Side-chain replacements in a minibinder against a bacterial alcohol dehydrogenase-like domain

The target is a bacterial alcohol dehydrogenase-like C-terminal domain-containing protein, of which this sequence may be a single domain. The site comprises a strand, neighbouring helices and their loops.

Target sequence: MGVSLIDAAALPEAYCTVWTNVFERGGLKKGETFLVHGGSSGIGTVAIQLAKLSGAKVFATAGTKEKCDACLSLGADRAINYKNEDFVEVVQAVTHGRGVDLILDRVGAAYLQRNLDTLGC

Starting 64-residue binder: MKEPILRRLLNDPGRYSLFPREERDGRAYIIVTFFRMGDPRIVEFTFDGRTHELLALREYLEPQ

Here is the predicted structure of the unmutated complex.
């Protein structure tokens, strides 16, 4: 897959954005569990790769099988197709009720309460 | 939930939100931060970790 001049200019910003928010502010640590919604997006793909490199377990959501496969190829431990599966139920089952430690979201209002429910507290 | 700023941010295209787990003095909180790529403005909403009641709001600039 080729990278355009416009895409190349956006890559450092995406990496900085993920680093600042997921790692510095969010405090994601080795061994913790991370959920990213929209895992095949520009920020989502960066988030998966950096979280996996840091030693986290990574869940990603996406809207097609192809996008879910892309998330898995980038290192996600589980890809959830939100058209066929409920990410709250999947996370609860896989984590045995513990939930995840950190969520990165861009969906907004539709996911607010479900994100709150999916966090382990 | 009746917080018009939160509703506006949740519906703002191009905005991301981060949901970390946090405990202070044995009490669980969820501090949701809203941010946009390339924009230093951060808006935080603090929810009670158990009841999900919205407790606080603050806005600040991320250091460059």
């Amino acid at each position: 897959m080729g990278v355009s001049l416009i895409d190349a200019a956006a890559l450092p910003e995406a990496y900085c954005t993920v680093w600042t928010n997921v790692f510095e502010r969010g405090g994601l640590k080795k061994g913790e569990t991370f959920l990213v919604h929209g895992g095949s997006s520009g920020i989502g793909t960066v988030a998966i790769q950096l979280a996996k490199l840091s030693g986290a377990k990574v869940f990603a959501t996406a809207g097609t099988k192809e996008k879910c496969d892309a998330c898995l190829s980038l290192g996600a431990d589980r890809a959830i197709n939100y058209k066929n599966e409920d990410f709250v139920e999947v996370v609860q089952a896989v984590t045995h009720g513990r939930g995840v430690d950190l969520i990165l979201d861009r969906v907004g209002a539709a996911y607010l309460q479900r994100n709150l429910d999916t966090l382990g507290c | 939930m009746k917080e018009p700023i939160l509703r506006r941010l949740l519906n703002d295209p191009g905005r991301y939100s981060l949901f970390p787990r946090e405990e202070r003095d044995g009490r669980a909180y969820i501090i949701v931060t809203f941010f946009r790529m390339g924009d230093p403005r951060i808006v935080e909403f603090t929810f009670d970790g158990r009841t999900h009641e919205l407790l606080a709001l603050r806005e600040y600039l991320e250091p460059q």

All structures and binding outcomes here are computed predictions, not laboratory measurements. Each mutant is made from, and compared with, the incumbent, the best binder so far.

1. Q: How do Asn11Asp, in the binder's first helix, and Ser17Glu, in its first strand, fare together?

A: The pair is predicted to be damaging. Glu17 keeps serine's backbone hydrogen bond to target Asp105 but brings a negative charge beside that acidic residue, while Asp11 finds no lasting partner. Repulsion is a plausible cause, though neither replacement is tested alone. The starting design remains the incumbent.

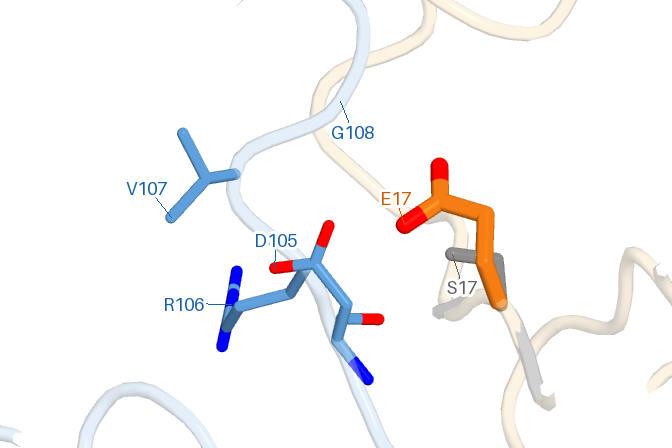
Ser17Glu near target Asp105 and Arg106, with the old side chain gray, the new one orange and target residues blue. Each close-up shows one of several predicted models, with close polar atoms joined by dashes; some don't hold up in repeat predictions, and the text doesn't count them.

2. Q: What does Tyr16Ala do in the first strand?

A: It underperforms in silico and is dropped. The tyrosine lies against target Ile43, Leu104 and Arg106, whereas alanine offers only a backbone hydrogen bond to target Asp105. The binder shifts, and its Leu10 leaves target Gly108, Ala109 and Leu112, suggesting that the ring helps seat this design.

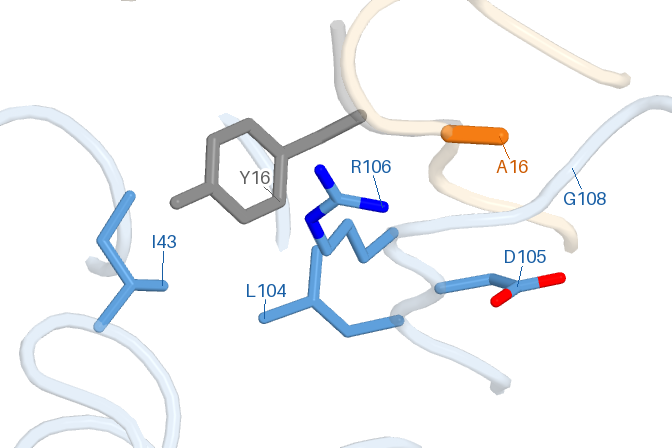
Tyr16Ala with target Ile43, Leu104, Asp105 and Arg106.

3. Q: What follows from Phe19Tyr, further along that strand?

A: It is expected to enhance affinity and becomes the incumbent. Phenylalanine rests among target Ile103, Leu112, Asn115, Leu116 and Leu119. With the added hydroxyl, the binder repositions and the ring meets target Arg25, Gly26 and Leu102 instead, while binder Arg15 reaches target Ser41 and Ile43. So much moves that no single contact explains the gain.

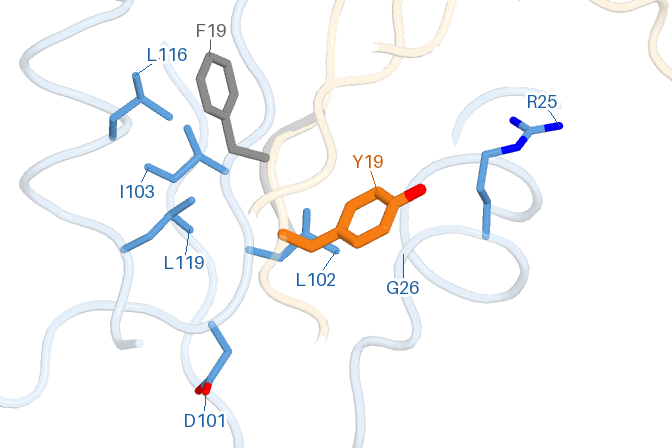
Phe19Tyr with target Arg25, Gly26, Leu102, Ile103, Leu116 and Leu119.

4. Q: How does the binder respond to Arg15Tyr, in a loop, with Phe35Ile, in the second strand?

A: This mutant outperforms the incumbent in silico, and both replacements are kept. Tyr15 removes a positive charge beside target Arg106, retains the hydrogen bond to target Ser41, adds one to the backbone of target His37, and spreads onto target Leu104 and Asp105. Ile35 touches target Thr20 and Arg25, where phenylalanine met Thr17, Asn21 and Leu104. Relieved repulsion and broader packing may help, but the credit cannot be divided.

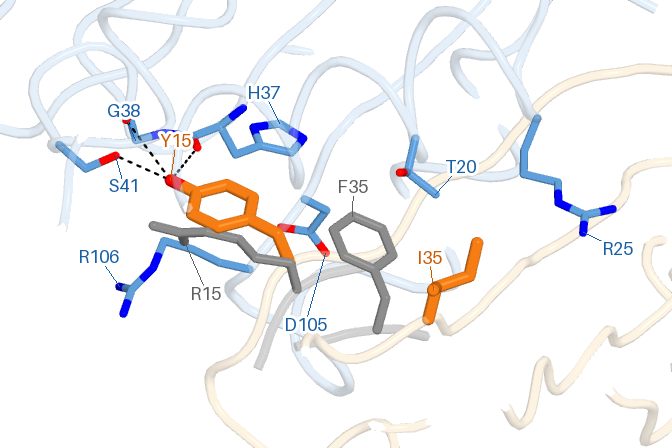
Arg15Tyr and Phe35Ile with target Thr20, Arg25, His37, Ser41, Asp105 and Arg106.

5. Q: What happens with Arg21Pro, in the first strand, plus Ile35Phe?

A: The combination is predicted to be severely damaging and is discarded. In the incumbent, Arg21 hydrogen-bonds to the backbone of target Arg25, and Ile35 lies against target Thr20 and Arg25. The mutant cannot be placed reliably on the target, so there are no new contacts to interpret.

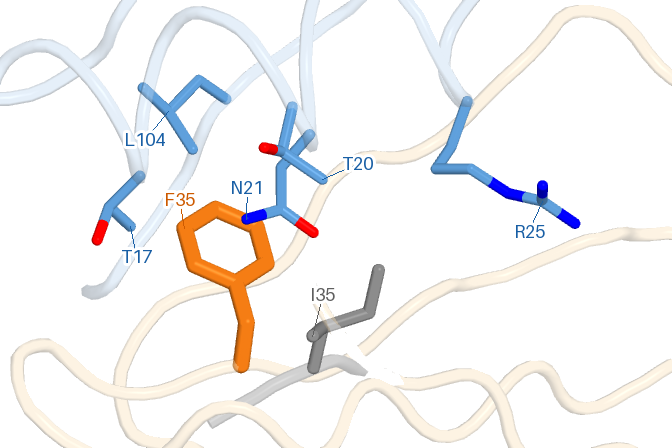
Ile35Phe with target Thr17, Thr20, Asn21, Arg25 and Leu104.

6. Q: And Arg21Pro alone?

A: A large reduction in affinity is expected, so the incumbent stands. Proline touches target Gly120 and Cys121 but forfeits the hydrogen bond to target Arg25, and binder Ala28 and Ile30 lose hold of that cysteine. Lacking a backbone NH, proline probably suits this strand poorly. It could account for the previous result by itself.

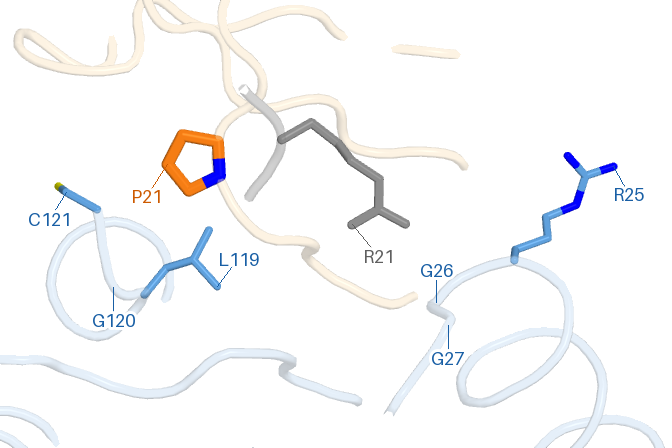
Arg21Pro with target Arg25, Gly26, Gly120 and Cys121.

7. Q: What is the effect of Tyr15Gln with Leu18His, in the first strand?

A: The mutant underperforms by a wide margin in silico and is set aside. Gln15 merely grazes target Arg106, giving up the tyrosine's hydrogen bonds and packing. As the binder shifts, His18 meets target Asn21 and Arg25, abandoning leucine's place by target Ile103, Asn115 and Leu119. Both replacements trade nonpolar surface for polar groups, and either could be responsible.

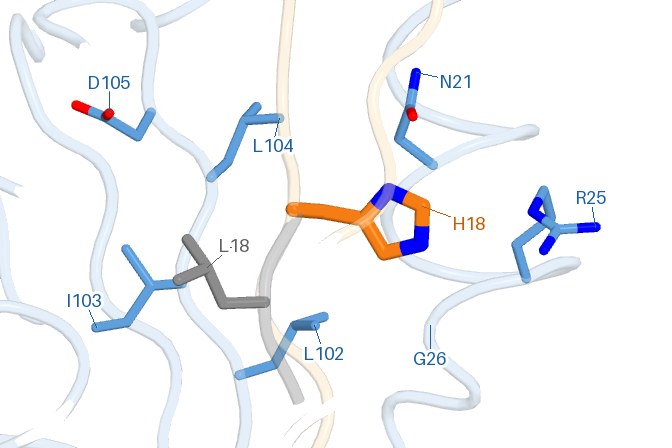
Leu18His with target Asn21, Arg25, Leu102, Ile103 and Leu104.

8. Q: How does Tyr16Ala fare in the present incumbent?

A: It is predicted to be highly damaging and is not kept. Here Tyr16 hydrogen-bonds to target Asp105 and Asn115 and lies against target Gly108. Alanine preserves only the backbone bond to Asp105, and binder Tyr15 loses its bonds to target His37 and Ser41. In this arrangement, one tyrosine appears to support the other.

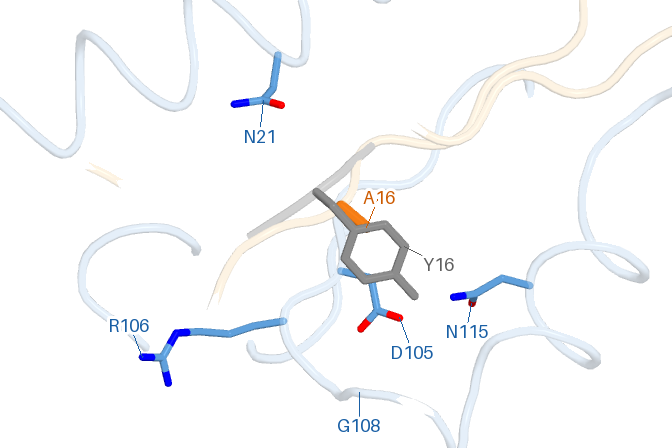
Tyr16Ala with target Asp105, Gly108 and Asn115.

9. Q: What comes of Thr33Phe, in the second strand, with Gly49Trp, in a loop?

A: Affinity is expected to fall steeply, leaving the incumbent in place. The original residues only brush the target. Phe33 now reaches target Arg25, and Trp49 covers target Leu119, Gly120 and Cys121, but binder Leu18 loses that leucine while binder Ala28 and Ile30 lose the cysteine. The added bulk may displace existing packing.

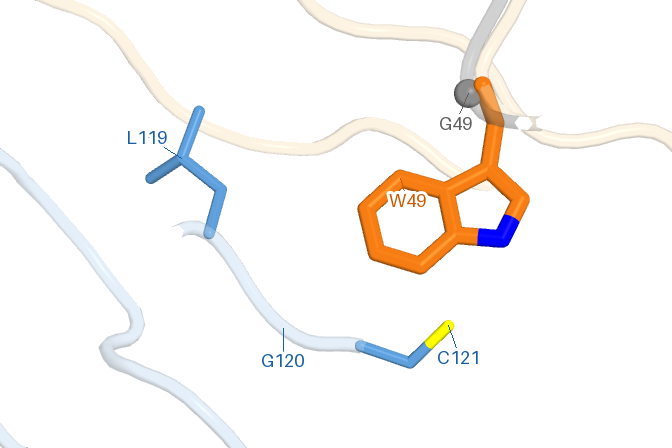
Gly49Trp with target Leu119, Gly120 and Cys121.

10. Q: What about Pro20Gly, in the first strand, with Ile35Phe?

A: The pair is predicted to be advantageous and makes the new incumbent. Gly20 largely gives up proline's contact with target Asp101, and Phe35 leaves isoleucine's partners to rejoin target Thr17, Asn21 and Leu104. The binder shifts to an arrangement much like the original: its Tyr16 returns to target Ile43, and its Tyr19 occupies phenylalanine's former site, hydrogen-bonding to target Asn115. Glycine may let the strand relax, although its contribution is not isolated.

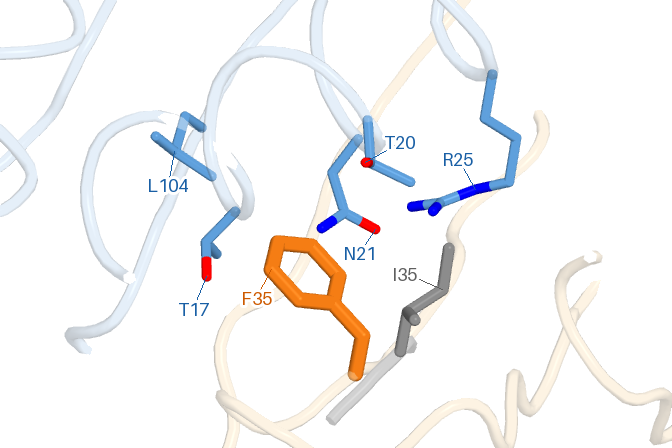
Ile35Phe with target Thr17, Thr20, Asn21, Arg25 and Leu104.

11. Q: What does Gly14Glu do in the loop before the first strand?

A: It is predicted to be tolerated, without gain, so glycine stays. Both residues only skim target Arg106. An opposite charge nearby might seem attractive, but no salt bridge forms in the model.

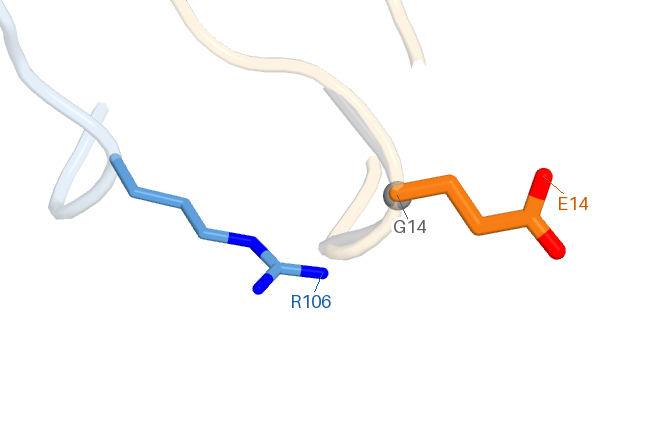
Gly14Glu beside target Arg106.

12. Q: How does Tyr16Ala fare alongside Glu62Arg, near the binder's C-terminus?

A: The mutant performs on a par with the incumbent in silico and is not adopted. Ala16 still touches target Arg106 but loses the hydrogen bond to it and the contact with target Ile43. Arg62 stays against target Thr20 without glutamate's salt bridge to target Arg25. The contacts do not explain why these losses cost so little. The need for Tyr16 seems to depend on the surrounding design.

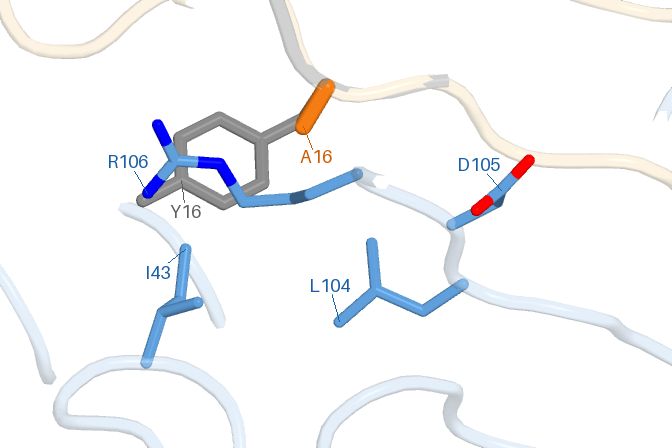
Tyr16Ala with target Ile43, Leu104, Asp105 and Arg106.

13. Q: What results from Ala28Leu, in the second strand, with Glu62Asp?

A: They are expected to reduce affinity and are dropped. Leu28 touches target Cys121, as alanine does. The shorter Asp62 keeps the salt bridge to target Arg25 but no longer reaches target Thr20. Elsewhere, binder Tyr15 takes over from Tyr16 at target Ile43 and Arg106, and binder Pro13 loses its backbone hydrogen bond to that arginine. Which replacement causes the decline is unclear.

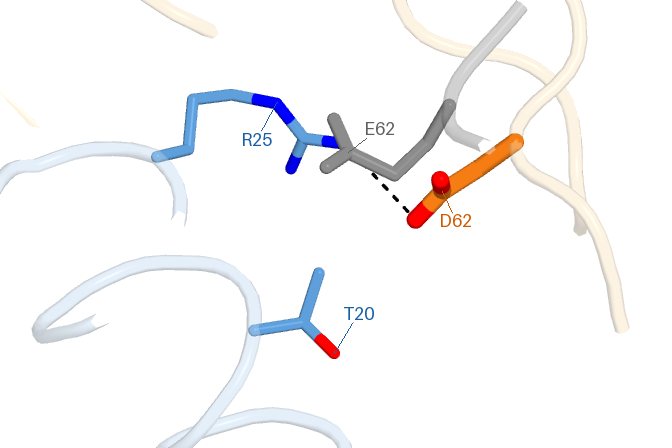
Glu62Asp with target Thr20 and Arg25.

14. Q: How do Leu10Trp, in the first helix, and Leu18Ala affect the design?

A: Together they are predicted to be very damaging, and neither is kept. Trp10 retains leucine's contacts with target Gly108, Ala109 and Leu112 but lacks its backbone hydrogen bond to Ala109. Ala18 withdraws from target Val22, Leu102 and Leu104. Uncovering that hydrophobic patch is a likely cost, though the tryptophan may contribute.

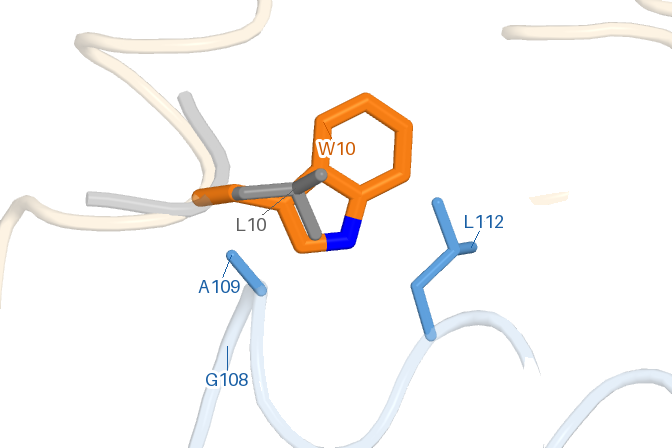
Leu10Trp with target Gly108, Ala109 and Leu112.

15. Q: What is the outcome of Tyr16Phe with Tyr29Leu, in the second strand?

A: Little change in affinity is expected, and the incumbent stays. Phe16 preserves the packing against target Ile43 and Arg106 without the hydrogen bond, so the hydroxyl looks dispensable here. Position 29 goes from no persistent contact to a glancing one with target Cys121.

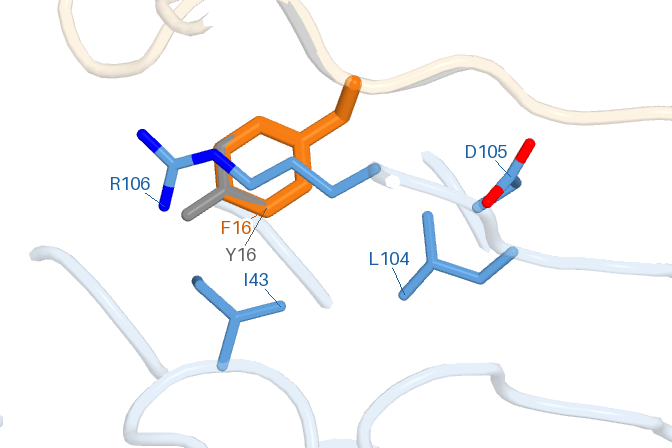
Tyr16Phe with target Ile43, Leu104, Asp105 and Arg106.

16. Q: What happens when Tyr16Leu accompanies Met37Val, in a loop?

A: The replacements are predicted to be tolerated but bring no benefit, so neither is retained. Leu16 keeps only the packing against target Arg106. Val37 still meets target Glu13 but falls short of methionine's other partners, Thr17 and Ile43. Covering target Ile43 from these positions appears optional in this incumbent.

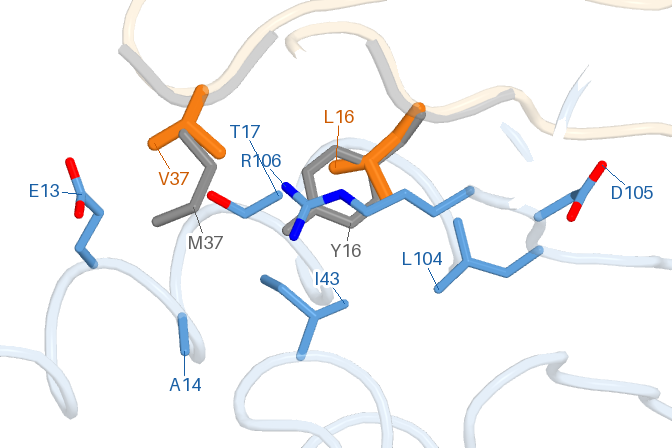
Tyr16Leu and Met37Val with target Glu13, Thr17, Ile43 and Arg106.

17. Q: How does Leu18Val with Ala28Pro compare?

A: It roughly matches the incumbent in silico and does not replace it. Val18 loses target Val22 and Leu104 but holds target Leu102 and adds target Asn21, while Pro28 loosens the contact with target Cys121. A branched hydrophobic residue may suffice at position 18, since the mutants carrying alanine or histidine there, each with a second replacement, are predicted to fare far worse.

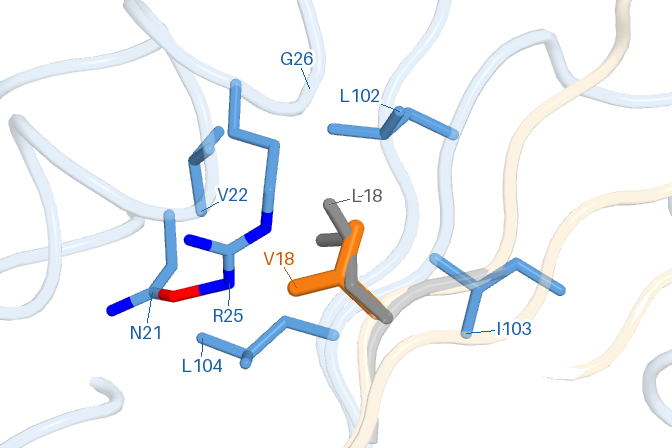
Leu18Val with target Asn21, Val22, Leu102 and Leu104.

The best design overall is mutant 10, which carries Arg15Tyr, Phe19Tyr and Pro20Gly, with Phe35 restored. It far outperforms the starting design in silico, and its interface is modelled with confidence.

Final binder: MKEPILRRLLNDPGYYSLYGREERDGRAYIIVTFFRMGDPRIVEFTFDGRTHELLALREYLEPQ

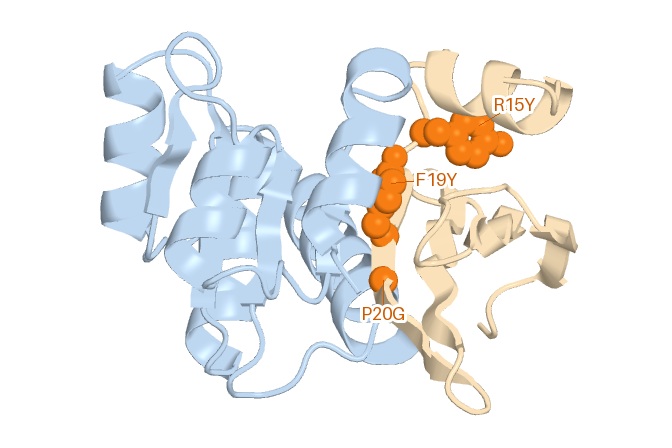
The final complex, with the target pale blue, the binder pale orange and side chains that differ from the start as orange spheres.

What does this target want from a binder? The predictions favor a strand paired with the target's own, through backbone hydrogen bonds from binder Ser17 to target Asp105 and from binder Tyr19 to target Ile103. They favor tyrosine at binder position 19, among target Leu112, Asn115, Leu116 and Leu119, leucine or valine at 18 over target Leu102, and arginine at 21, which finally forms a salt bridge with target Asp101. Tyr15 and Gly20 each arrive in a favored pair, so their separate worth is uncertain.

Around that strand, the favored design sets binder Leu10 against target Ala109 and Leu112, binder Phe35 against target Leu104, and binder Ile30, Phe47 and His52 against target Leu116, although these last positions are never varied. Tyrosine at binder position 16 matters in earlier designs, but the final one accepts smaller residues in paired replacements. Its position 14 accepts glutamate, and its salt bridge from Glu62 appears expendable.

The predictions argue most directly against proline at binder position 21. With less certainty, because the replacements come in pairs, they disfavor an acid at 17 beside target Asp105, a tiny or polar residue at 18, glutamine at 15, tryptophan at 10, added bulk at 33 and 49, and leucine at 28 combined with aspartate at 62.